# Substitutions in a minibinder against ribosome-binding factor A

This site on ribosome-binding factor A, from the Parcubacteria group, poses a mixed chemical problem. A binder must cover nonpolar side chains and satisfy exposed strand backbone while accommodating the charges on a neighboring helix. All structures and outcomes here come from computation, not experiment.

Target sequence: MKERRRERLASFIREELPDFFKQEFDVLVNVLISILHIEITESGARTDVFVSVFPDDHKEQVAKALKMRENKAAHFLRSRLRSKYAPAVRFHVR

Starting 65-residue binder: HSAYALAGPKFQRKLLENPSAEIVRELREHLREVIELGGDEEVVRALRDFYERVKRRYEEKRRAQ

Backbone model:
Amino acid sequence: MKERRRERLASFIREELPDFFKQEFDVLVNVLISILHIEITESGARTDVFVSVFPDDHKEQVAKALKMRENKAAHFLRSRLRSKYAPAVRFHVR
Amino acid sequence: HSAYALAGPKFQRKLLENPSAEIVRELREHLREVIELGGDEEVVRALRDFYERVKRRYEEKRRAQ
Repeated sequence: MKERRRERLASFIREELPDFFKQEFDVLVNVLISILHIEITESGARTDVFVSVFPDDHKEQVAKALKMRENKAAHFLRSRLRSKYAPAVRFHVR
Repeated sequence: HSAYALAGPKFQRKLLENPSAEIVRELREHLREVIELGGDEEVVRALRDFYERVKRRYEEKRRAQ
């Protein structure tokens, strides 16, 4: 995948993924989740999403919740892209 | 519109309605951490704007004492 296409895809994901967080964490209490940056593999097969969590003592809870939702996030992004292919999503809490 | 890039709108309202000195300090430290981790410009701006709003509300609350 060309670098410009990867950058456009990363920008799209950044714009759309907050809606996924709002959808999934509206029931989870009292956290802020911020996307630090997004990295897409050269093939475009995997998206690595790096996030921060406030406050710090919720990091483990959020990391577990995001891990459980990686497939759901991939499905969410596929529907927003209207794409036959869904990239794998991996969350990383920093 | 940059504030909407942060997930957690209910928590954001809670902090704006009932700020404390501890929360202001912790949020400032968190902003610093996000900058050090290389957070994208849009995210840093959104978090900075939110921090400044919480700080302002705390200062207003303190003055009303």

Each candidate is built from and compared with the reference, the best design so far.

## Tyr4 to Lys, Gly39 to Ala

The binder receives two substitutions, tyrosine 4 to lysine and glycine 39 to alanine, and predicted binding improves. Tyr4 only grazes target Pro18, whereas Lys4 forms a salt bridge with target Asp19. In another loop, Ala39 sets a methyl group against target Leu36. This candidate becomes the reference.

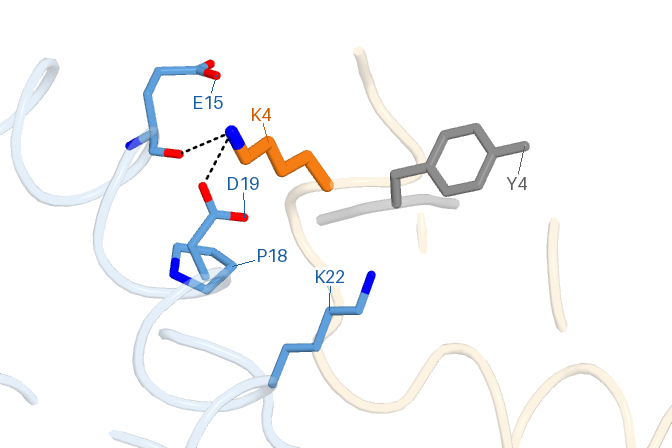
Tyrosine 4 (gray) to lysine (orange), with target Glu15, Pro18, Asp19 and Lys22 (blue). These views use one predicted model apiece and draw its polar contacts as dashes; only those that persist from model to model count as bonds in the text.

## Ala39 to Gly

Here alanine 39 to glycine is examined, and modelled binding is essentially unaffected. Packing between position 39 and target Leu36 fades, so the earlier gain probably comes from Lys4. The reference retains Ala39.

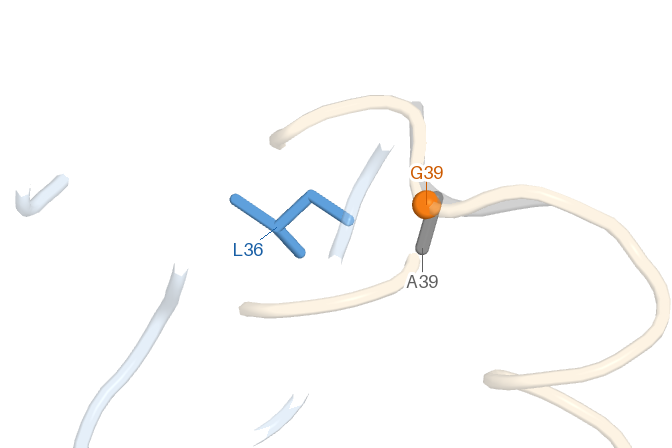
Alanine 39 to glycine, beside target Leu36.

## Lys4 to Arg, Ala7 to Val, Phe11 to Leu, His30 to Val

With lysine 4 to arginine, alanine 7 to valine, phenylalanine 11 to leucine and histidine 30 to valine, predicted binding drops sharply. All four original residues contact the target, with Phe11 and His30 both meeting its Phe54. The candidate cannot be placed reliably, so contacts cannot identify the cause.

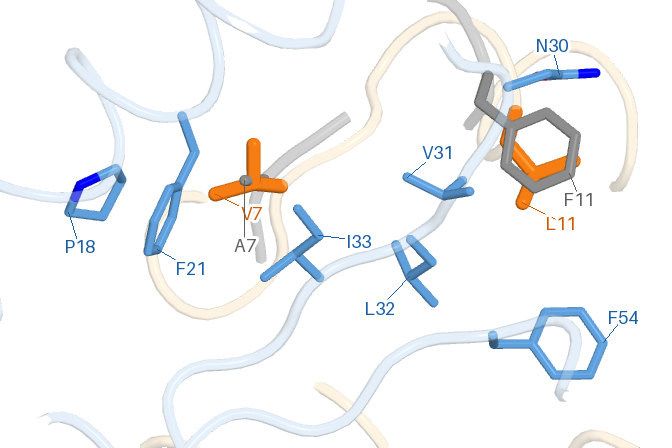
Phenylalanine 11 to leucine and alanine 7 to valine, near target Phe21, Ile33 and Phe54.

## Asp40 to Gln

The aspartate 40 to glutamine candidate is predicted to bind about as strongly as the reference. A salt bridge to target Arg14 and a backbone hydrogen bond to target Leu36 give way to a hydrogen bond with that arginine, which may compensate. Asp40 stays.

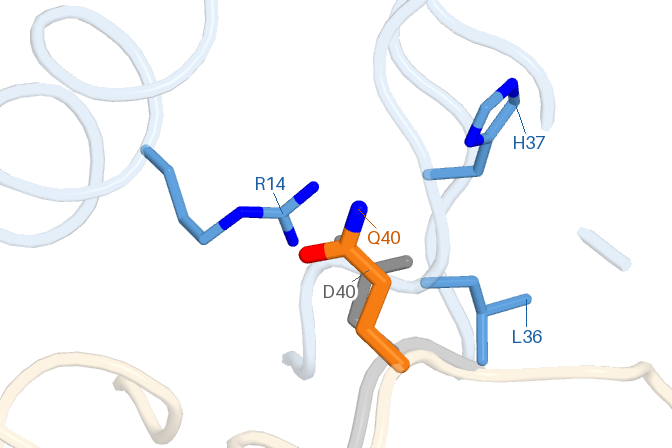
Aspartate 40 to glutamine, with target Arg14, Leu36 and His37.

## Leu6 to Gln

Set against the reference, leucine 6 to glutamine is indistinguishable in computed binding. Leu6 skims target Ile33 and Ser34, while Gln6 rests on target Leu32 without evident benefit. Leu6 remains.

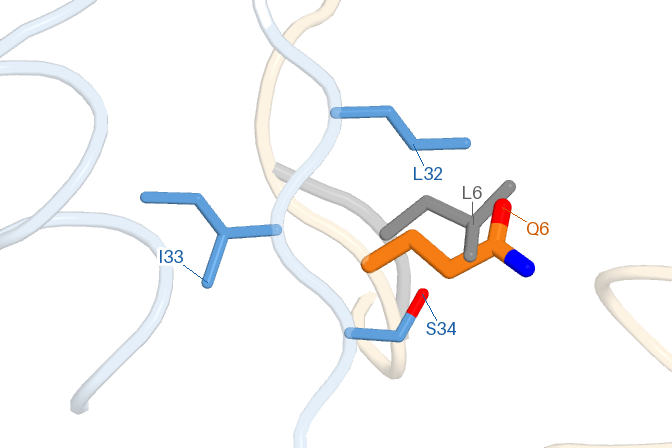
Leucine 6 to glutamine, along target Leu32, Ile33 and Ser34.

## Phe11 to Leu

Phenylalanine 11 to leucine brings neither gain nor loss in predicted binding. The smaller side chain in the binder's first helix keeps target Asn30 and Val31 but loses Leu32, Phe54 and Pro55. The contacts do not explain this tolerance, but this substitution alone cannot account for the earlier sharp drop. Phe11 is retained.

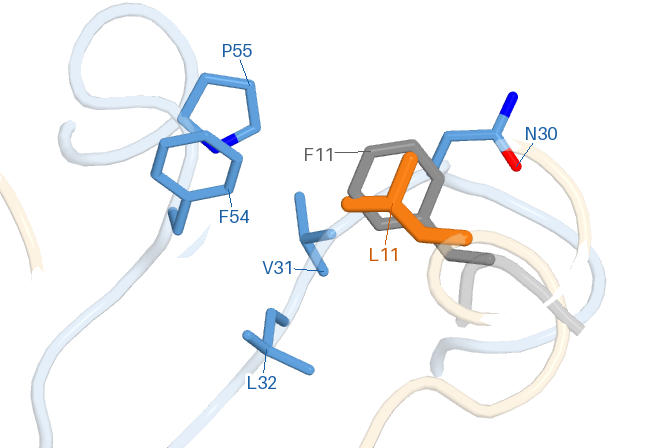
Phenylalanine 11 to leucine, among target Asn30, Val31, Leu32, Phe54 and Pro55.

## Leu15 to Lys

The next substitution is leucine 15 to lysine, and the outcome is a large decline in predicted binding. Leu15 hardly reaches target Phe54, and the candidate has no dependable bound structure. Leucine may support the binder's own fold, where a charge would be costly.

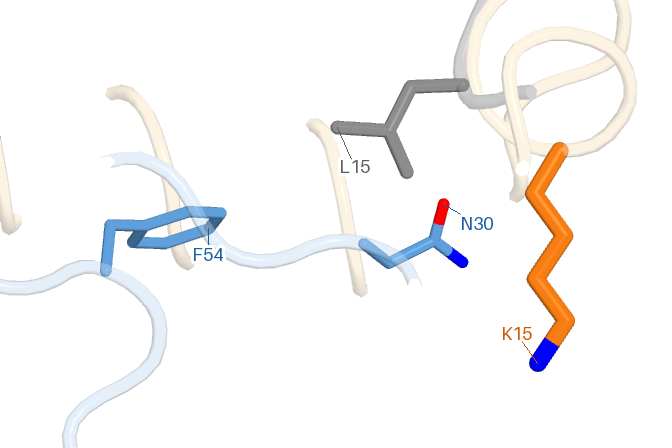
Leucine 15 to lysine, with target Asn30 and Phe54.

## Ala7 to Ile

When alanine 7 to isoleucine is examined, modelled binding is greatly enhanced. This loop position keeps its contact with target Phe21 and its backbone hydrogen bond to target Ile33, and now also packs against target Pro18, Ile33 and Ile35. The larger branched side chain appears to fill a nonpolar hollow between helix and strand. Ile7 enters the reference.

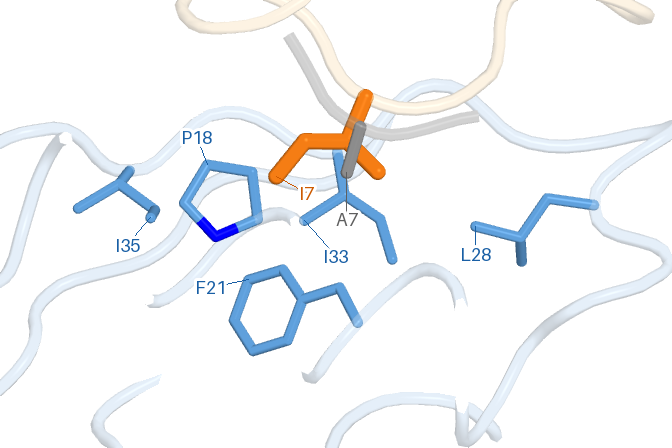
Alanine 7 to isoleucine, among target Pro18, Phe21, Ile33 and Ile35.

## Ala5 to Tyr, Lys10 to Arg, Glu26 to Gly, Glu33 to Tyr

With alanine 5 to tyrosine, lysine 10 to arginine, glutamate 26 to glycine and glutamate 33 to tyrosine, predicted binding goes up. Where Ala5 makes little contact, Tyr5 lies against target Arg14, Pro18 and Ile35, hydrogen bonding to the backbones of Arg14 and Ile35.

Binder Tyr33 removes a negative charge near target Asp56 and bonds to the backbone of target Arg94. Arg10 preserves contact with target Val29, while Gly26 largely gives up target Phe54. The tyrosines are plausible contributors, but neither is tested alone. All four substitutions carry forward.

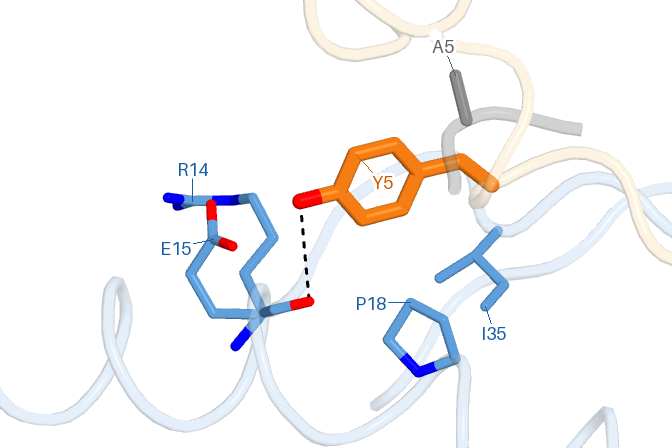
Alanine 5 to tyrosine, with target Arg14, Glu15, Pro18 and Ile35.

## Leu6 to Glu, Pro9 to Met, Phe11 to Tyr, Leu37 to Ile

The candidate combining leucine 6 to glutamate, proline 9 to methionine, phenylalanine 11 to tyrosine and leucine 37 to isoleucine is predicted to bind far less strongly. Glu6 loses target Ser34, Met9 gains a backbone hydrogen bond to target Asp26, Tyr11 keeps most ring contacts, and Ile37 shifts from target Arg94 to Leu36. The unchanged binder Tyr5 loses much of its hold, which may contribute.

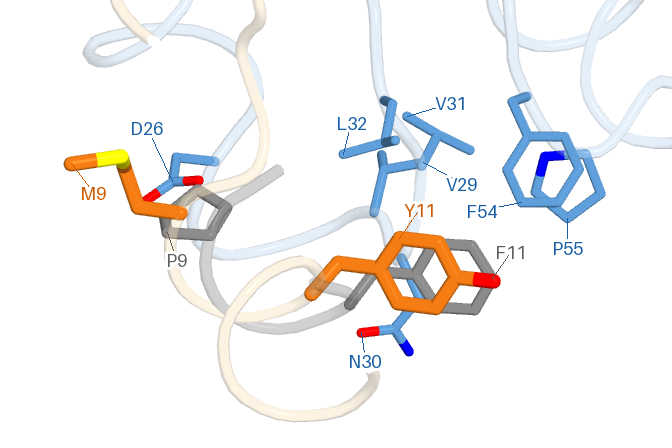
Phenylalanine 11 to tyrosine and proline 9 to methionine, near target Asp26, Leu32 and Phe54.

## Leu6 to Phe

Compared with the reference, leucine 6 to phenylalanine gives inferior computed binding. The ring keeps target Ser34 and adds Leu32, but binder Lys4 and Tyr5 lose target Pro18, and Tyr5 loses its bond to target Arg14. Extra bulk may displace the loop.

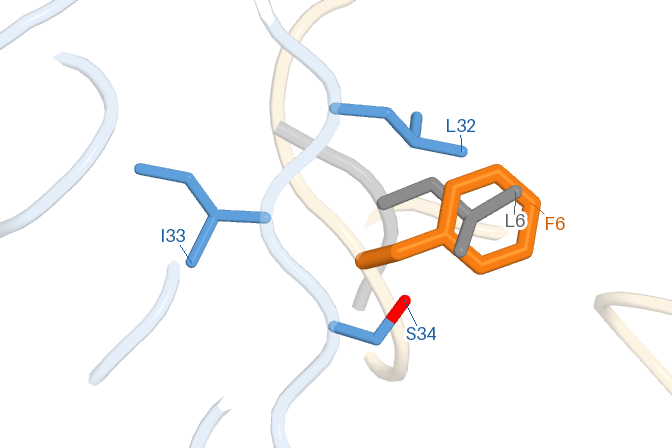
Leucine 6 to phenylalanine, along target Leu32, Ile33 and Ser34.

## Ile23 to Tyr, Val34 to Tyr

The candidate with isoleucine 23 to tyrosine and valine 34 to tyrosine is dropped, as its predicted binding is much worse. Both second-helix positions gain contacts: Tyr23 presses on target Phe54, and Tyr34 keeps target Leu36 while hydrogen bonding to target Ser34 and Ser52. However, binder Tyr5 loses target Arg14 and Pro18, suggesting that the larger rings alter how the binder sits.

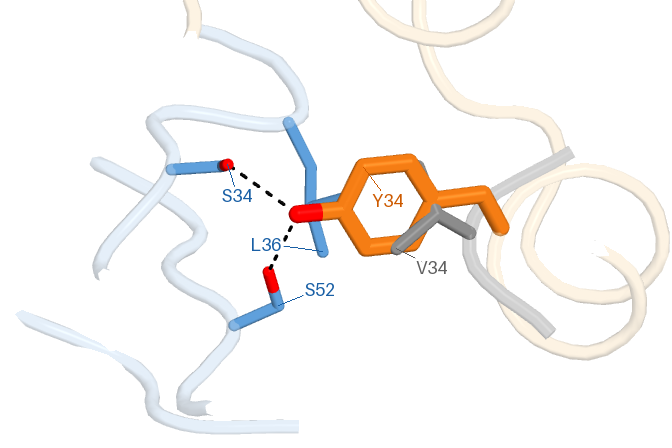
Valine 34 to tyrosine, with target Ser34, Leu36 and Ser52.

## Lys4 to His, Arg10 to Leu

Two substitutions are made, lysine 4 to histidine and arginine 10 to leucine, and predicted binding declines. In the current reference, Lys4 pairs with target Glu15, a salt bridge that the mostly neutral histidine lacks. Leu10 still meets target Val29, while binder Tyr5 loses contacts. Weaker loop anchoring is a possible cause, though neither substitution is isolated.

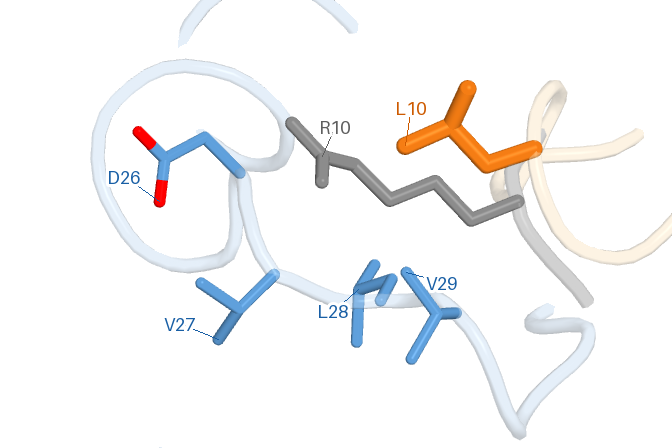
Arginine 10 to leucine, beside target Asp26 through Val29.

## Leu6 to Ile, Leu37 to Ile

Here leucine 6 to isoleucine and leucine 37 to isoleucine leave modelled binding about the same. These isomers preserve contacts with target Ser34 and Arg94, respectively. Ile6 also reaches target Leu32, and binder Tyr5 bonds to target Glu15, without clear benefit. The reference stands.

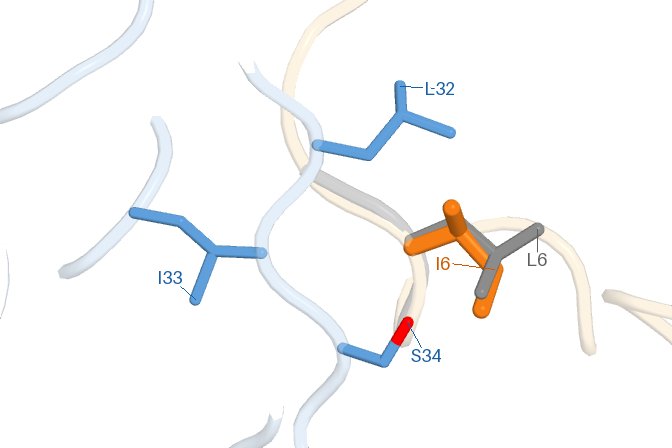
Leucine 6 to isoleucine, along target Leu32, Ile33 and Ser34.

## Ile7 to Leu, Arg10 to Lys, Leu37 to Lys, Ala39 to Ser

With isoleucine 7 to leucine, arginine 10 to lysine, leucine 37 to lysine and alanine 39 to serine, expected binding goes down. Leu7 keeps the nonpolar contacts, and Lys10 trades target Val29 for a salt bridge with Asp26. Lys37 and Ser39 largely release target Arg94 and Leu36, and binder Tyr5 loses its hydrogen bonds to the target backbone. These losses may outweigh the new charge pair.

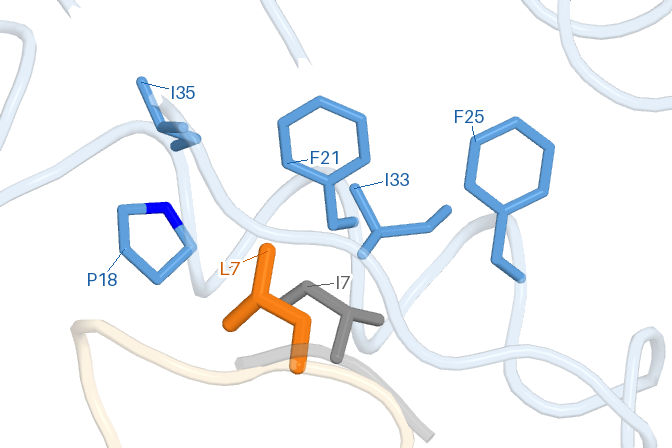
Isoleucine 7 to leucine, among target Pro18, Phe21, Ile33 and Ile35.

## Ala3 to Leu, Lys4 to Phe, Tyr5 to Pro, Ile7 to Ser

The candidate carrying alanine 3 to leucine, lysine 4 to phenylalanine, tyrosine 5 to proline and isoleucine 7 to serine is predicted to bind less strongly. Leu3 newly reaches target Pro18 and Lys22, but Phe4 forfeits the salt bridge. Pro5, which has no amide hydrogen, loses the backbone pairing with target Ile35. Ser7 trades packing against target Ile33 and Ile35 for hydrogen bonds to the target helix backbone. Any of these losses could contribute.

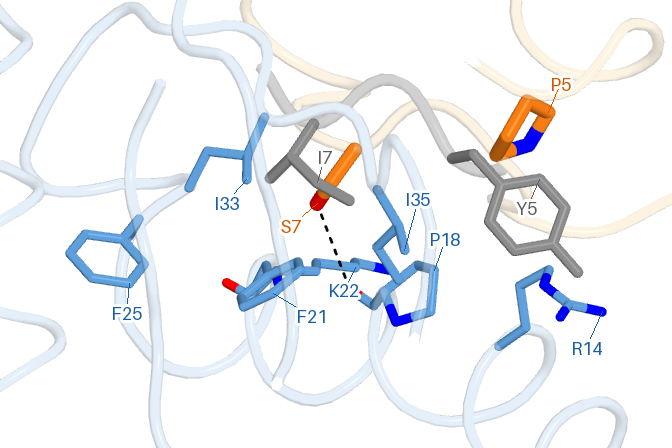
Isoleucine 7 to serine and tyrosine 5 to proline, near target Pro18, Phe21, Ile33 and Ile35.

## What the target favors

The best design carries Lys4, Tyr5, Ile7, Arg10, Gly26, Tyr33 and Ala39. Its interface is modelled with confidence, and its predicted binding far exceeds that of the start.

Final sequence: HSAKYLIGPRFQRKLLENPSAEIVRGLREHLRYVIELGADEEVVRALRDFYERVKRRYEEKRRAQ

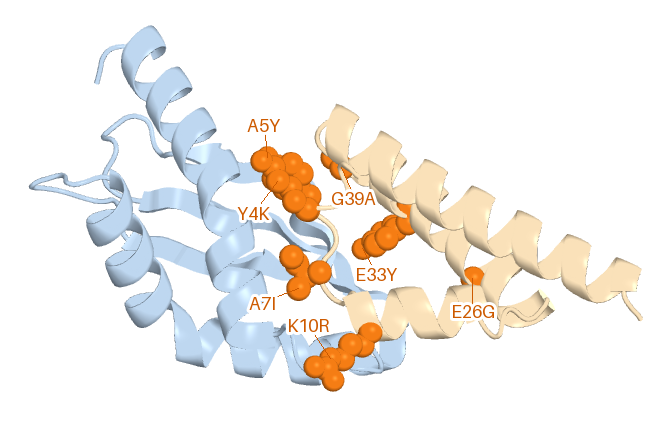
The final complex, with the target pale blue, the binder pale orange and side chains that differ from the start as orange spheres.

The predictions favor a binder whose loop positions 5, 7 and 40 pair with the backbone of target Ile35, Ile33 and Leu36, respectively. The clearest preference is for isoleucine at position 7, nestled against target Phe21 and the strand. Lysine at position 4 appears to suit the acidic residues on the target helix. Tyrosines at positions 5 and 33 are favored only as part of a group, although Tyr5 contacts erode in many poorer candidates.

Binder Phe11, Leu27 and His30 cover target Phe54, while binder Val34, Ala39 and Val43 offer compact nonpolar side chains to target Leu36. Leucine at 11, glycine at 39, glutamine at 40, and glutamine or isoleucine at 6 are tolerated where tested. The predictions disfavor lysine at 15, phenylalanine at 6 and paired tyrosines at 23 and 34, and they caution against adding contacts at the expense of the loop spanning binder positions 4 to 7.